The starting design is a nanobody directed at the gamma subunit of sarcosine oxidase from Rhodobacterales. All structures and binding verdicts here are computed, and none has been tested experimentally.

Target sequence: MTDLIPTTAFGTTTARTATHGALSMAEDVTTALASVALRRGADVPVPLGLPLPGPGGWAGADGAMAVCMGPDQWLILGADGAGGDFAADIAAAAPDCSVTEQTDGWVILDIRSKDDADGAPMAELLTRLVNLDPATLAPGRATRSQTGHLGIIALRLAPDRLLLLGLRSAAESLWQHLDGTLRRLAVPR

Starting nanobody: DVQLVESGGGLVQPGGSLRLSCAYSGSTRTIAFMDWYRQAPGKERELVAGILILKLFSADSTNYADSVKGRFTISRDSAKNTVYLQMNSLKPEDTAVYYCNARRFNGADTEDYWGQGTQVTVSS

Computed backbone of the complex, before any changes:
Amino acid sequence: MTDLIPTTAFGTTTARTATHGALSMAEDVTTALASVALRRGADVPVPLGLPLPGPGGWAGADGAMAVCMGPDQWLILGADGAGGDFAADIAAAAPDCSVTEQTDGWVILDIRSKDDADGAPMAELLTRLVNLDPATLAPGRATRSQTGHLGIIALRLAPDRLLLLGLRSAAESLWQHLDGTLRRLAVPR
Amino acid sequence: DVQLVESGGGLVQPGGSLRLSCAYSGSTRTIAFMDWYRQAPGKERELVAGILILKLFSADSTNYADSVKGRFTISRDSAKNTVYLQMNSLKPEDTAVYYCNARRFNGADTEDYWGQGTQVTVSS
């Protein structure tokens, strides 16, 4: 009997990648996600030793990140947790919160640019993907938005690095939209 | 609170090398980004190199000013809470006070911490 092989958001056994000019994009398949929502009367928890941020940006500790999703709601990312019970780990630190496993609900896309201290290729990409003032998505910032009619959460990790979270059910459409945008940016005019 | 102490500056001839160190201490667990900046007399402080020390994904994210690419390397030693700037092929225009910066993000808020600086002089 053949065992089922774990698959990526795209139905394959290896993470998808693409490179166009200065920009590359890779699927992350190892990061776990959980949502945290405060129940009435709950204190804000500190999961993984990470104070939870207000809106407009992310907060991080080594091995973890958090982004505000709305009033009293956060999404928590944990390194190398995709094969485990990440929500249970978070719930142990957040007993009075609603904690939901999110790992299999999202596709995680890690976009990088070459040798980009000022973030110019990344800023150009962002102007094509979303309607943003550049200061709104500087390093440290995060926002919920849409690209190509697909909902995303964008996290600017560094001048040369952008993390995009999308719904796993729309992963192929999101990938094709992003890949086309990267390809068009790489073509000389 | 975060404290940064730079060391390793000095006088060196053109073409020489120096290695700067920035030791960070205090409430450092949530520091996400470390940078080296420099400021020459009469000039504005400029970014030299940065490293995302929040390692959620596989490779470090580093970035460099165009003027130092290929000559300078930023790195870290997490066990020692130290970030390094290896400076090779030094030129007179690299003469400046070099500052370490640490950044913490909390949503839309950014907290910056600065060291006191270390002088680098490149002169024959």
């Amino acid at each position: 009997m053949t065992d089922l092989i774990p698959t990526t958001a795209f139905g394959t056994t290896t993470a998808r990648t693409a490179t166009h000019g200065a920009l590359s994009m890779a699927e992350d398949v190892t990061t776990a996600l959980a949502s945290v929502a405060l129940r009435r009367g709950a204190d804000v928890p500190v999961p993984l030793g990470l104070p939870l941020p207000g809106p407009g940006g992310w907060a991080g500790a080594d091995g973890a990140m958090a982004v505000c999703m709305g009033p009293d709601q956060w999404l928590i990312l944990g390194a190398d947790g995709a094969g485990g019970d990440f929500a249970a780990d978070i719930a142990a630190a957040a007993p009075d919160c609603s904690v939901t496993e999110q790992t299999d609900g999202w596709v995680i896309l890690d976009i990088r640019s070459k040798d980009d201290a000022d973030g110019a290729p990344m800023a150009e990409l962002l102007t094509r993907l979303v309607n943003l003032d550049p200061a709104t998505l500087a390093p440290g910032r995060a926002t919920r938005s849409q690209t190509g009619h697909l909902g995303i959460i964008a996290l600017r990790l560094a001048p040369d690095r952008l993390l995009l979270l999308g719904l796993r059910s729309a992963a192929e459409s999101l990938w094709q939209h992003l890949d086309g945008t990267l390809r068009r940016l790489a073509v000389p005019r | 609170d975060v404290q940064l102490v730079e060391s390793g500056g000095g006088l060196v001839q053109p073409g020489g090398s120096l290695r700067l160190s920035c030791a960070y201490s205090g409430s450092t667990r949530t520091i996400a980004f470390m940078d080296w900046y420099r400021q020459a007399p009469g000039k504005e402080r400029e970014l030299v190199a940065g490293i995302l020390i929040l390692k959620l994904f596989s490779a470090d994210s580093t970035n460099y000013a165009d003027s130092v690419k290929g000559r300078f390397t930023i790195s870290r030693d997490s066990a020692k809470n130290t970030v390094y700037l290896q400076m090779n092929s030094l030129k007179p225009e690299d003469t400046a006070v070099y500052y370490c910066n640490a950044r913490r993000f909390n949503g839309a808020d950014t907290e910056d911490y600065w060291g006191q600086g270390t002088q680098v002089t490149v002169s024959s």

Residues are numbered sequentially along each chain, not by an antibody scheme. All three binding loops reach the target. In CDR1, Ala32 rests on target Trp58 and Phe33 on target Ala158 and Pro159. CDR2 lays Leu54, Leu56 and Phe57 across a largely nonpolar surface. In CDR3, Phe105 also meets target Trp58, while Gly107 and Ala108 make backbone hydrogen bonds to target Trp58 and Pro55. Each mutant is made from, and compared with, the best design so far, called the incumbent.

## Mutant 1: Leu56→Ser

Leu56→Ser in CDR2 is predicted to bind about as well as the start, which stays the incumbent. Leucine covers target Ala64, Met65, Leu77, Gly78 and Ala79, whereas serine only grazes Gly63 and Ala79. A new salt bridge from binder Lys69 to target Asp118 may offset the lost packing.

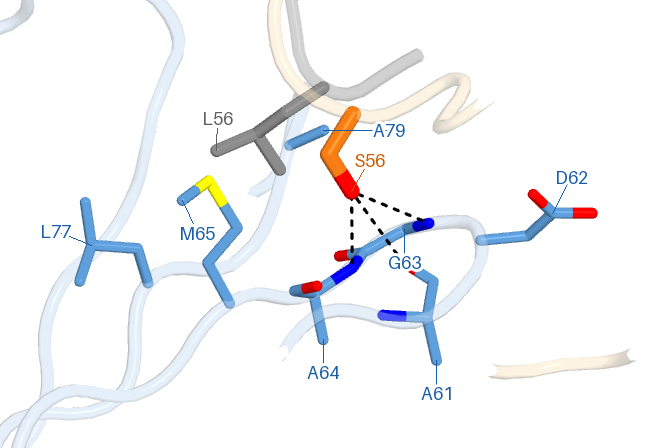
Leu56→Ser near target Gly63, Met65 and Ala79, with the old side chain gray, the new one orange and target residues blue. Each close-up shows one of several predicted models, with close polar atoms joined by dashes; the text counts only contacts that most of the models share.

## Mutant 2: Leu56→Gln

With Leu56→Gln, predicted binding improves, and this mutant becomes the incumbent. Glutamine gives up most of leucine's nonpolar contacts but hydrogen-bonds to the backbone of target Ala61, Gly63 and Ala64. Its amide apparently reaches polar groups that leucine cannot bond with and serine is too short to engage. Binder Asp60 also gains a salt bridge to target Arg112.

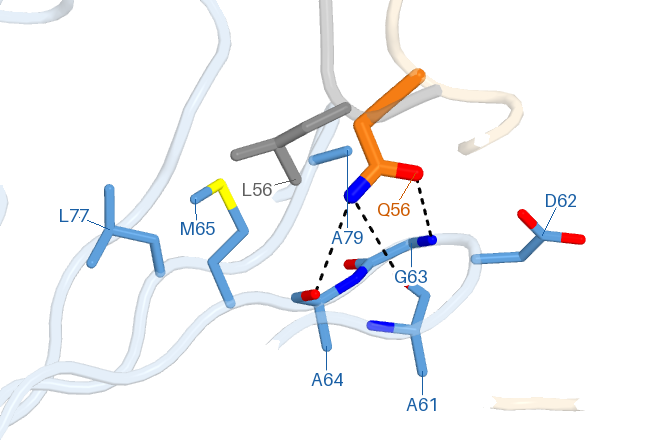
Leu56→Gln beside target Ala61, Gly63, Ala64 and Ala79.

## Mutant 3: Leu54→Trp

Leu54→Trp in CDR2 is predicted to bind far worse. Tryptophan keeps leucine's contacts with target Trp58, Gly60 and Ala61, adding Met65 and a hydrogen bond to Ala61. However, binder Lys55 loses its hold on target Asp62, and binder Gln56 its bond to Ala61. The large ring probably makes its contacts at its neighbors' expense.

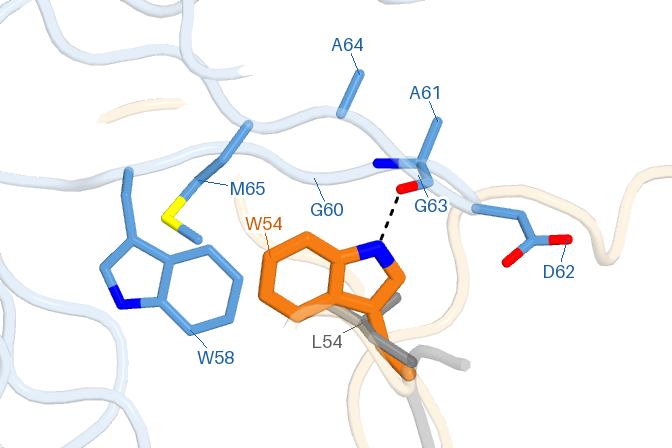
Leu54→Trp among target Trp58, Gly60, Ala61 and Met65.

## Mutant 4: Phe57→Leu

Predicted binding falls sharply with Phe57→Leu in CDR2. Phenylalanine lies against target Met65, Leu157 and Arg161; leucine keeps only Arg161, meeting Asp28 and Leu163 instead. Binder Lys55 and Gln56 each lose a hydrogen bond, suggesting that the broad ring helps seat the whole loop.

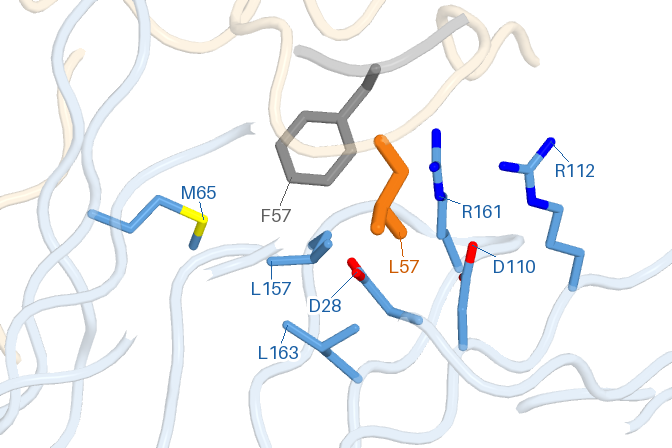
Phe57→Leu with target Met65, Leu157, Arg161 and Leu163.

## Mutant 5: Leu52→Arg

Leu52→Arg in CDR2 is expected to bind far worse, and its placement on the target is uncertain. The original leucine only brushes target Trp58 and Leu157. A long, charged side chain is plausibly a poor match for these nonpolar neighbors.

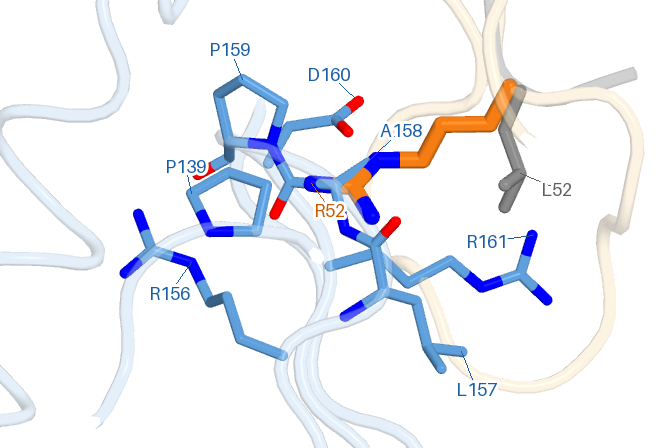
Leu52→Arg laid onto the earlier design's pose, near target Leu157, Ala158 and Pro159.

## Mutant 6: Gly107→Ser

Gly107→Ser in CDR3 brings a large predicted loss, with no trustworthy model of the complex. Glycine lies along the target's Pro53 to Trp58 stretch, bonding backbone to backbone with Trp58. So close an approach may leave no room even for serine.

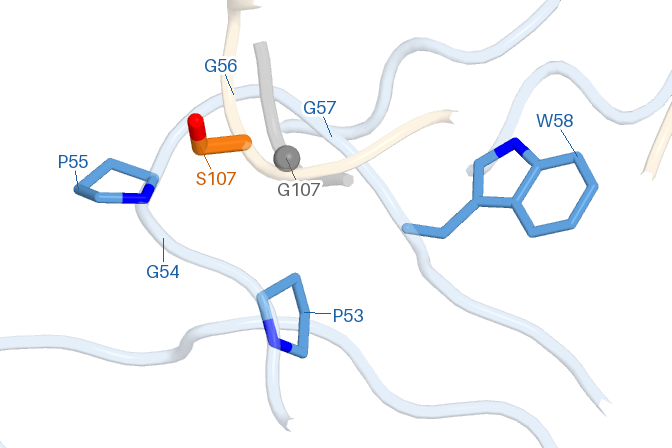
Gly107→Ser alongside the target stretch from Pro53 to Trp58.

## Mutant 7: Thr30→Trp

The CDR1 mutant Thr30→Trp is predicted to bind much worse and cannot be placed reliably. Threonine makes only glancing contact with target Leu50, Pro51, Gly60 and Ala61. Light contact need not mean spare room, and tryptophan may simply be too big.

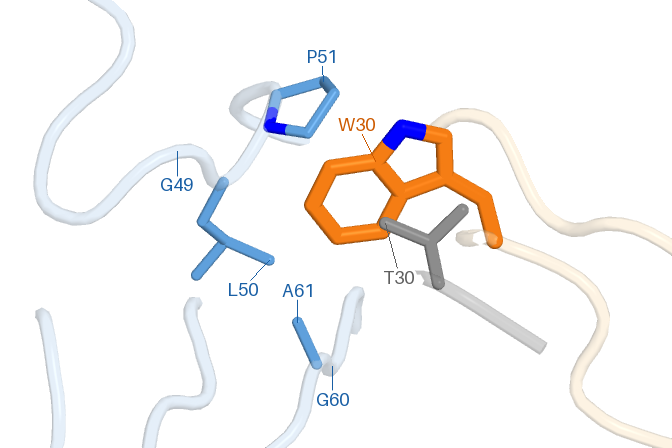
Thr30→Trp near target Leu50, Pro51, Gly60 and Ala61.

## Mutant 8: Leu54→Glu

Leu54→Glu also comes out far worse in predicted binding, with an unresolved pose. Glutamate would put a charge where leucine nestles against target Trp58, Gly60 and Ala61, and burying it is probably costly. Together with the tryptophan result, this suggests the site needs both moderate size and nonpolar character.

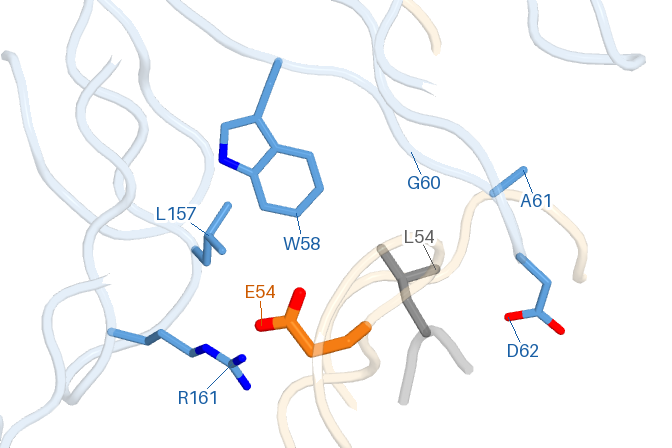
Leu54→Glu laid onto the earlier design's pose, beside target Trp58, Gly60 and Ala61.

## Mutant 9: Asn106→Trp

Asn106→Trp in CDR3 is predicted to bind worse. Asparagine skims target Leu52, Pro53, Gly54 and Trp58, while tryptophan settles against Pro51. Binder Gln56 loses contact with target Asp62, but these small changes do not clearly explain the decline.

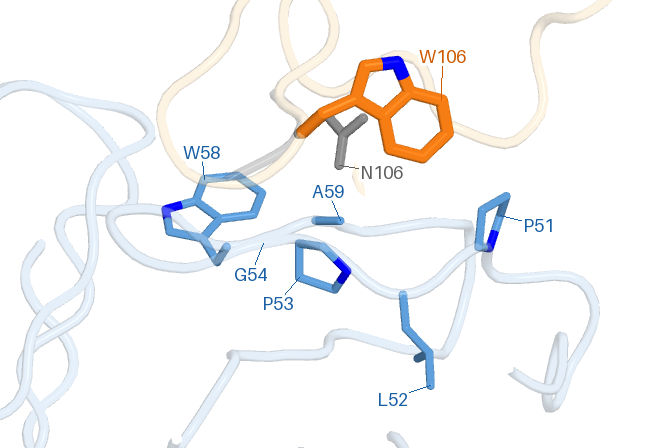
Asn106→Trp near target Pro51, Pro53 and Trp58.

## Mutant 10: Gly107→Phe

For Gly107→Phe, computed binding is far worse and no dependable pose emerges. A ring now has to fit where glycine runs close to the target backbone. Since small, polar serine also fares badly, lack of space or a need for glycine's flexibility is the likely cause.

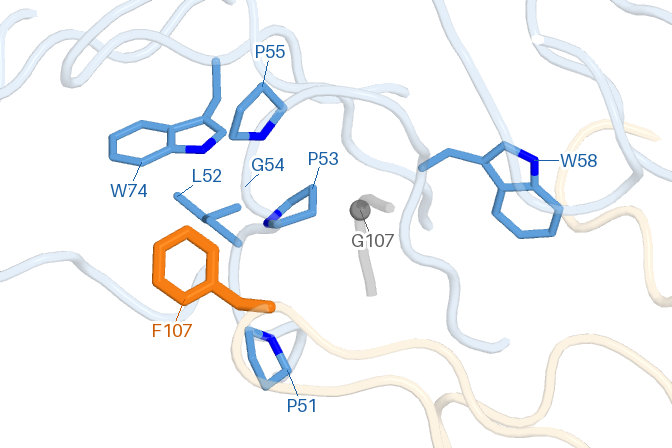
Gly107→Phe laid onto the earlier design's pose, near target Pro53, Pro55, Trp58 and Trp74.

## Mutant 11: Leu52→Asn

Leu52→Asn is predicted to bind far worse, leaving the docking in doubt. Asparagine is neutral and close to leucine in size, so arginine's charge and length cannot be the whole story at this position. The leucine beside target Trp58 and Leu157 may be needed for its nonpolar character, perhaps to support CDR2 itself.

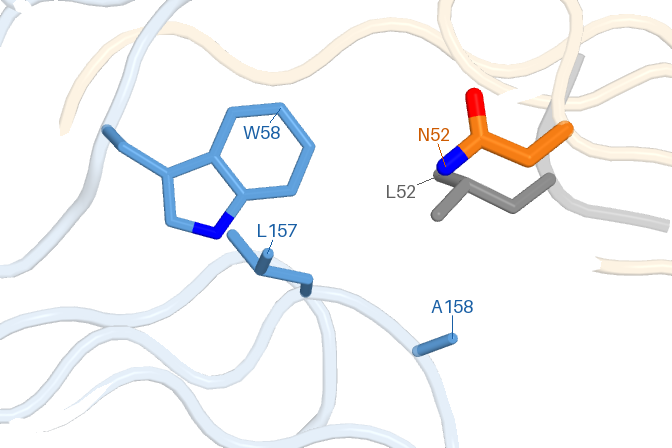
Leu52→Asn near target Trp58, Leu157 and Ala158.

## Mutant 12: Asp112→Asn

Asp112→Asn in CDR3 is predicted to bind better and takes over as incumbent, keeping Gln56. Neither side chain touches the target consistently, so contacts do not explain the gain. Removing a negative charge could act indirectly, through loop shape or electrostatics.

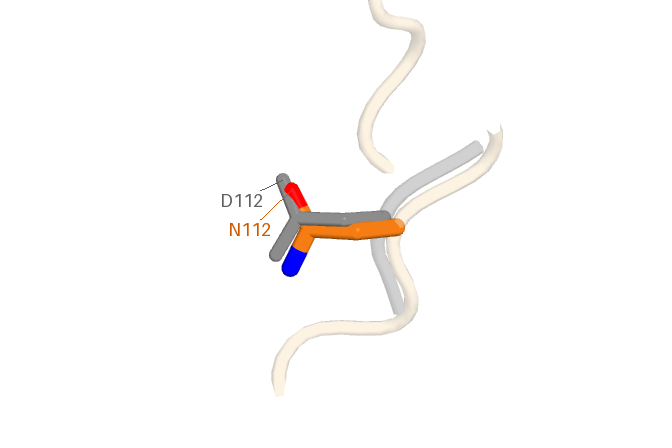
Asp112→Asn, with no target residue close enough to be drawn.

## Mutant 13: Ala108→Pro

Ala108→Pro in CDR3 leaves predicted binding essentially unchanged and is not kept. Proline has no backbone NH, and alanine's hydrogen bond to target Pro55 disappears. Contact with target Gly54 and a backbone hydrogen bond to target Arg141 seem to compensate.

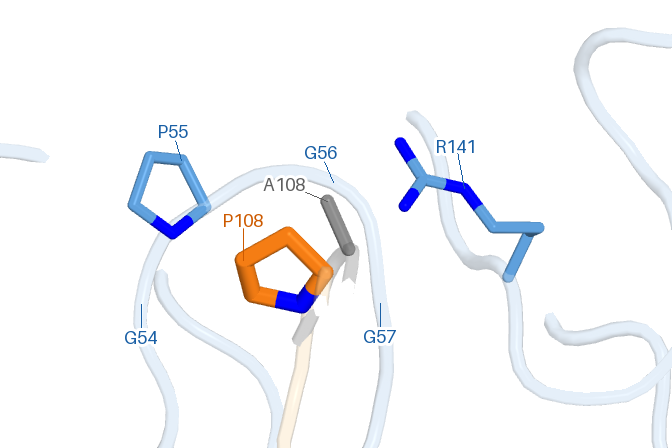
Ala108→Pro near target Gly54, Pro55 and Arg141.

## Mutant 14: Asn106→Ser

The incumbent stays after Asn106→Ser, which makes little difference to predicted binding. Like asparagine, serine lightly touches target Pro53, Trp58 and Ala59, although binder Gly107 loses its bond to Trp58. The position appears to accept a small polar residue more readily than bulky tryptophan.

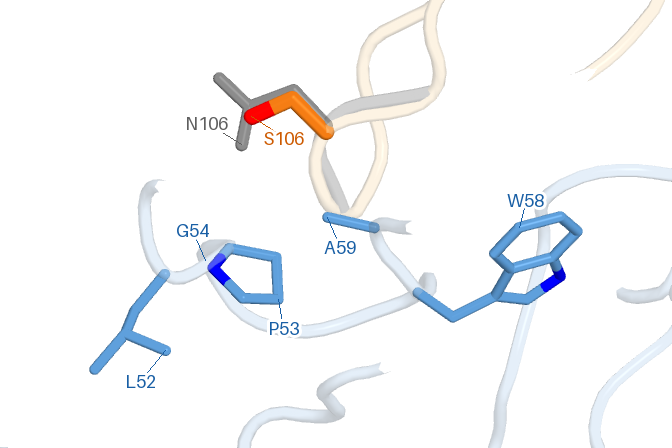
Asn106→Ser near target Pro53, Trp58 and Ala59.

## Mutant 15: Ile53→Val

Ile53→Val in CDR2 improves predicted binding and is carried forward with Gln56 and Asn112. Both side chains have only marginal contact with target Asp62. The gains appear in CDR1, where Arg29 trades a hydrogen bond to target Gly49 for bonds to the Asp62 backbone, and Thr30 meets target Ala61. Trimming one methyl group may let the neighboring loop settle differently.

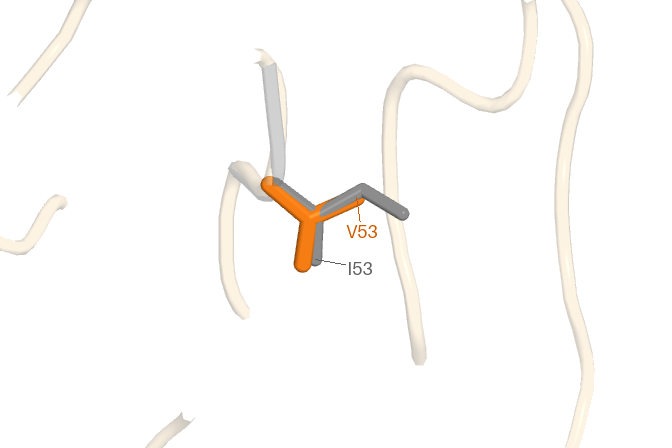
Ile53→Val, with no target residue close enough to be drawn.

## Mutant 16: Phe57→Glu

Phe57→Glu is predicted to bind far worse, with no credible placement. Glutamate might seem a natural partner for target Arg161, but it removes the ring that also covers Met65 and Leu157. As with leucine, losing that flat surface is the probable cost.

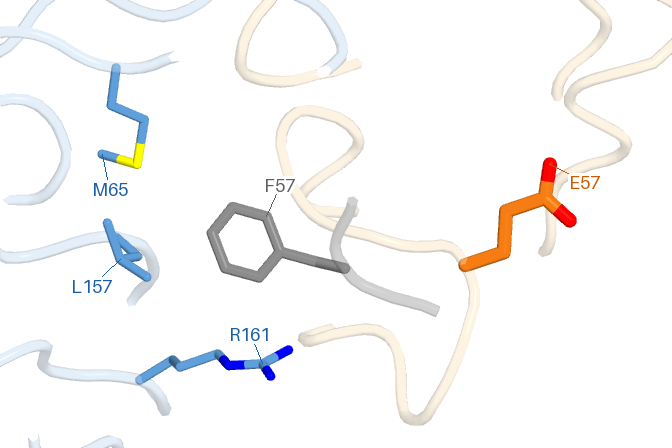
Phe57→Glu laid onto the earlier design's pose, beside target Met65, Leu157 and Arg161.

## What this target wants

The best design combines Ile53→Val, Leu56→Gln and Asp112→Asn. It is predicted to bind far better than the start, and its interface is modelled with confidence.

Final nanobody: DVQLVESGGGLVQPGGSLRLSCAYSGSTRTIAFMDWYRQAPGKERELVAGILVLKQFSADSTNYADSVKGRFTISRDSAKNTVYLQMNSLKPEDTAVYYCNARRFNGADTENYWGQGTQVTVSS

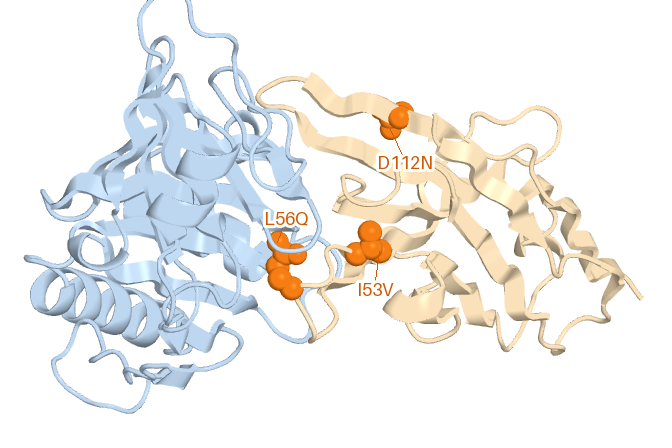
The final complex, with the target pale blue, the binder pale orange and side chains that differ from the start as orange spheres.

The predictions favor a nonpolar core: leucine at binder positions 52 and 54 near target Trp58, and phenylalanine at 57 against target Met65, Leu157 and Arg161. Binder Ala32, Phe33 and Phe105 add packing, though they are not varied here.

Around that core, the models favor hydrogen bonds to the target's backbone, from binder Gln56 to Ala61 and Gly63, from Arg29 to Leu48 and Asp62, and from Gly107 to Trp58. Binder Lys55 and Lys69, also not varied, form salt bridges with target Asp62 and Asp118. Valine at binder position 53 and neutral asparagine at 112 seem to help indirectly, while 106 tolerates serine and 108 proline.

The predictions argue against tryptophan at binder positions 30, 54 and 106, polar or charged residues in the nonpolar core, giving up the ring at 57, and adding a side chain at 107.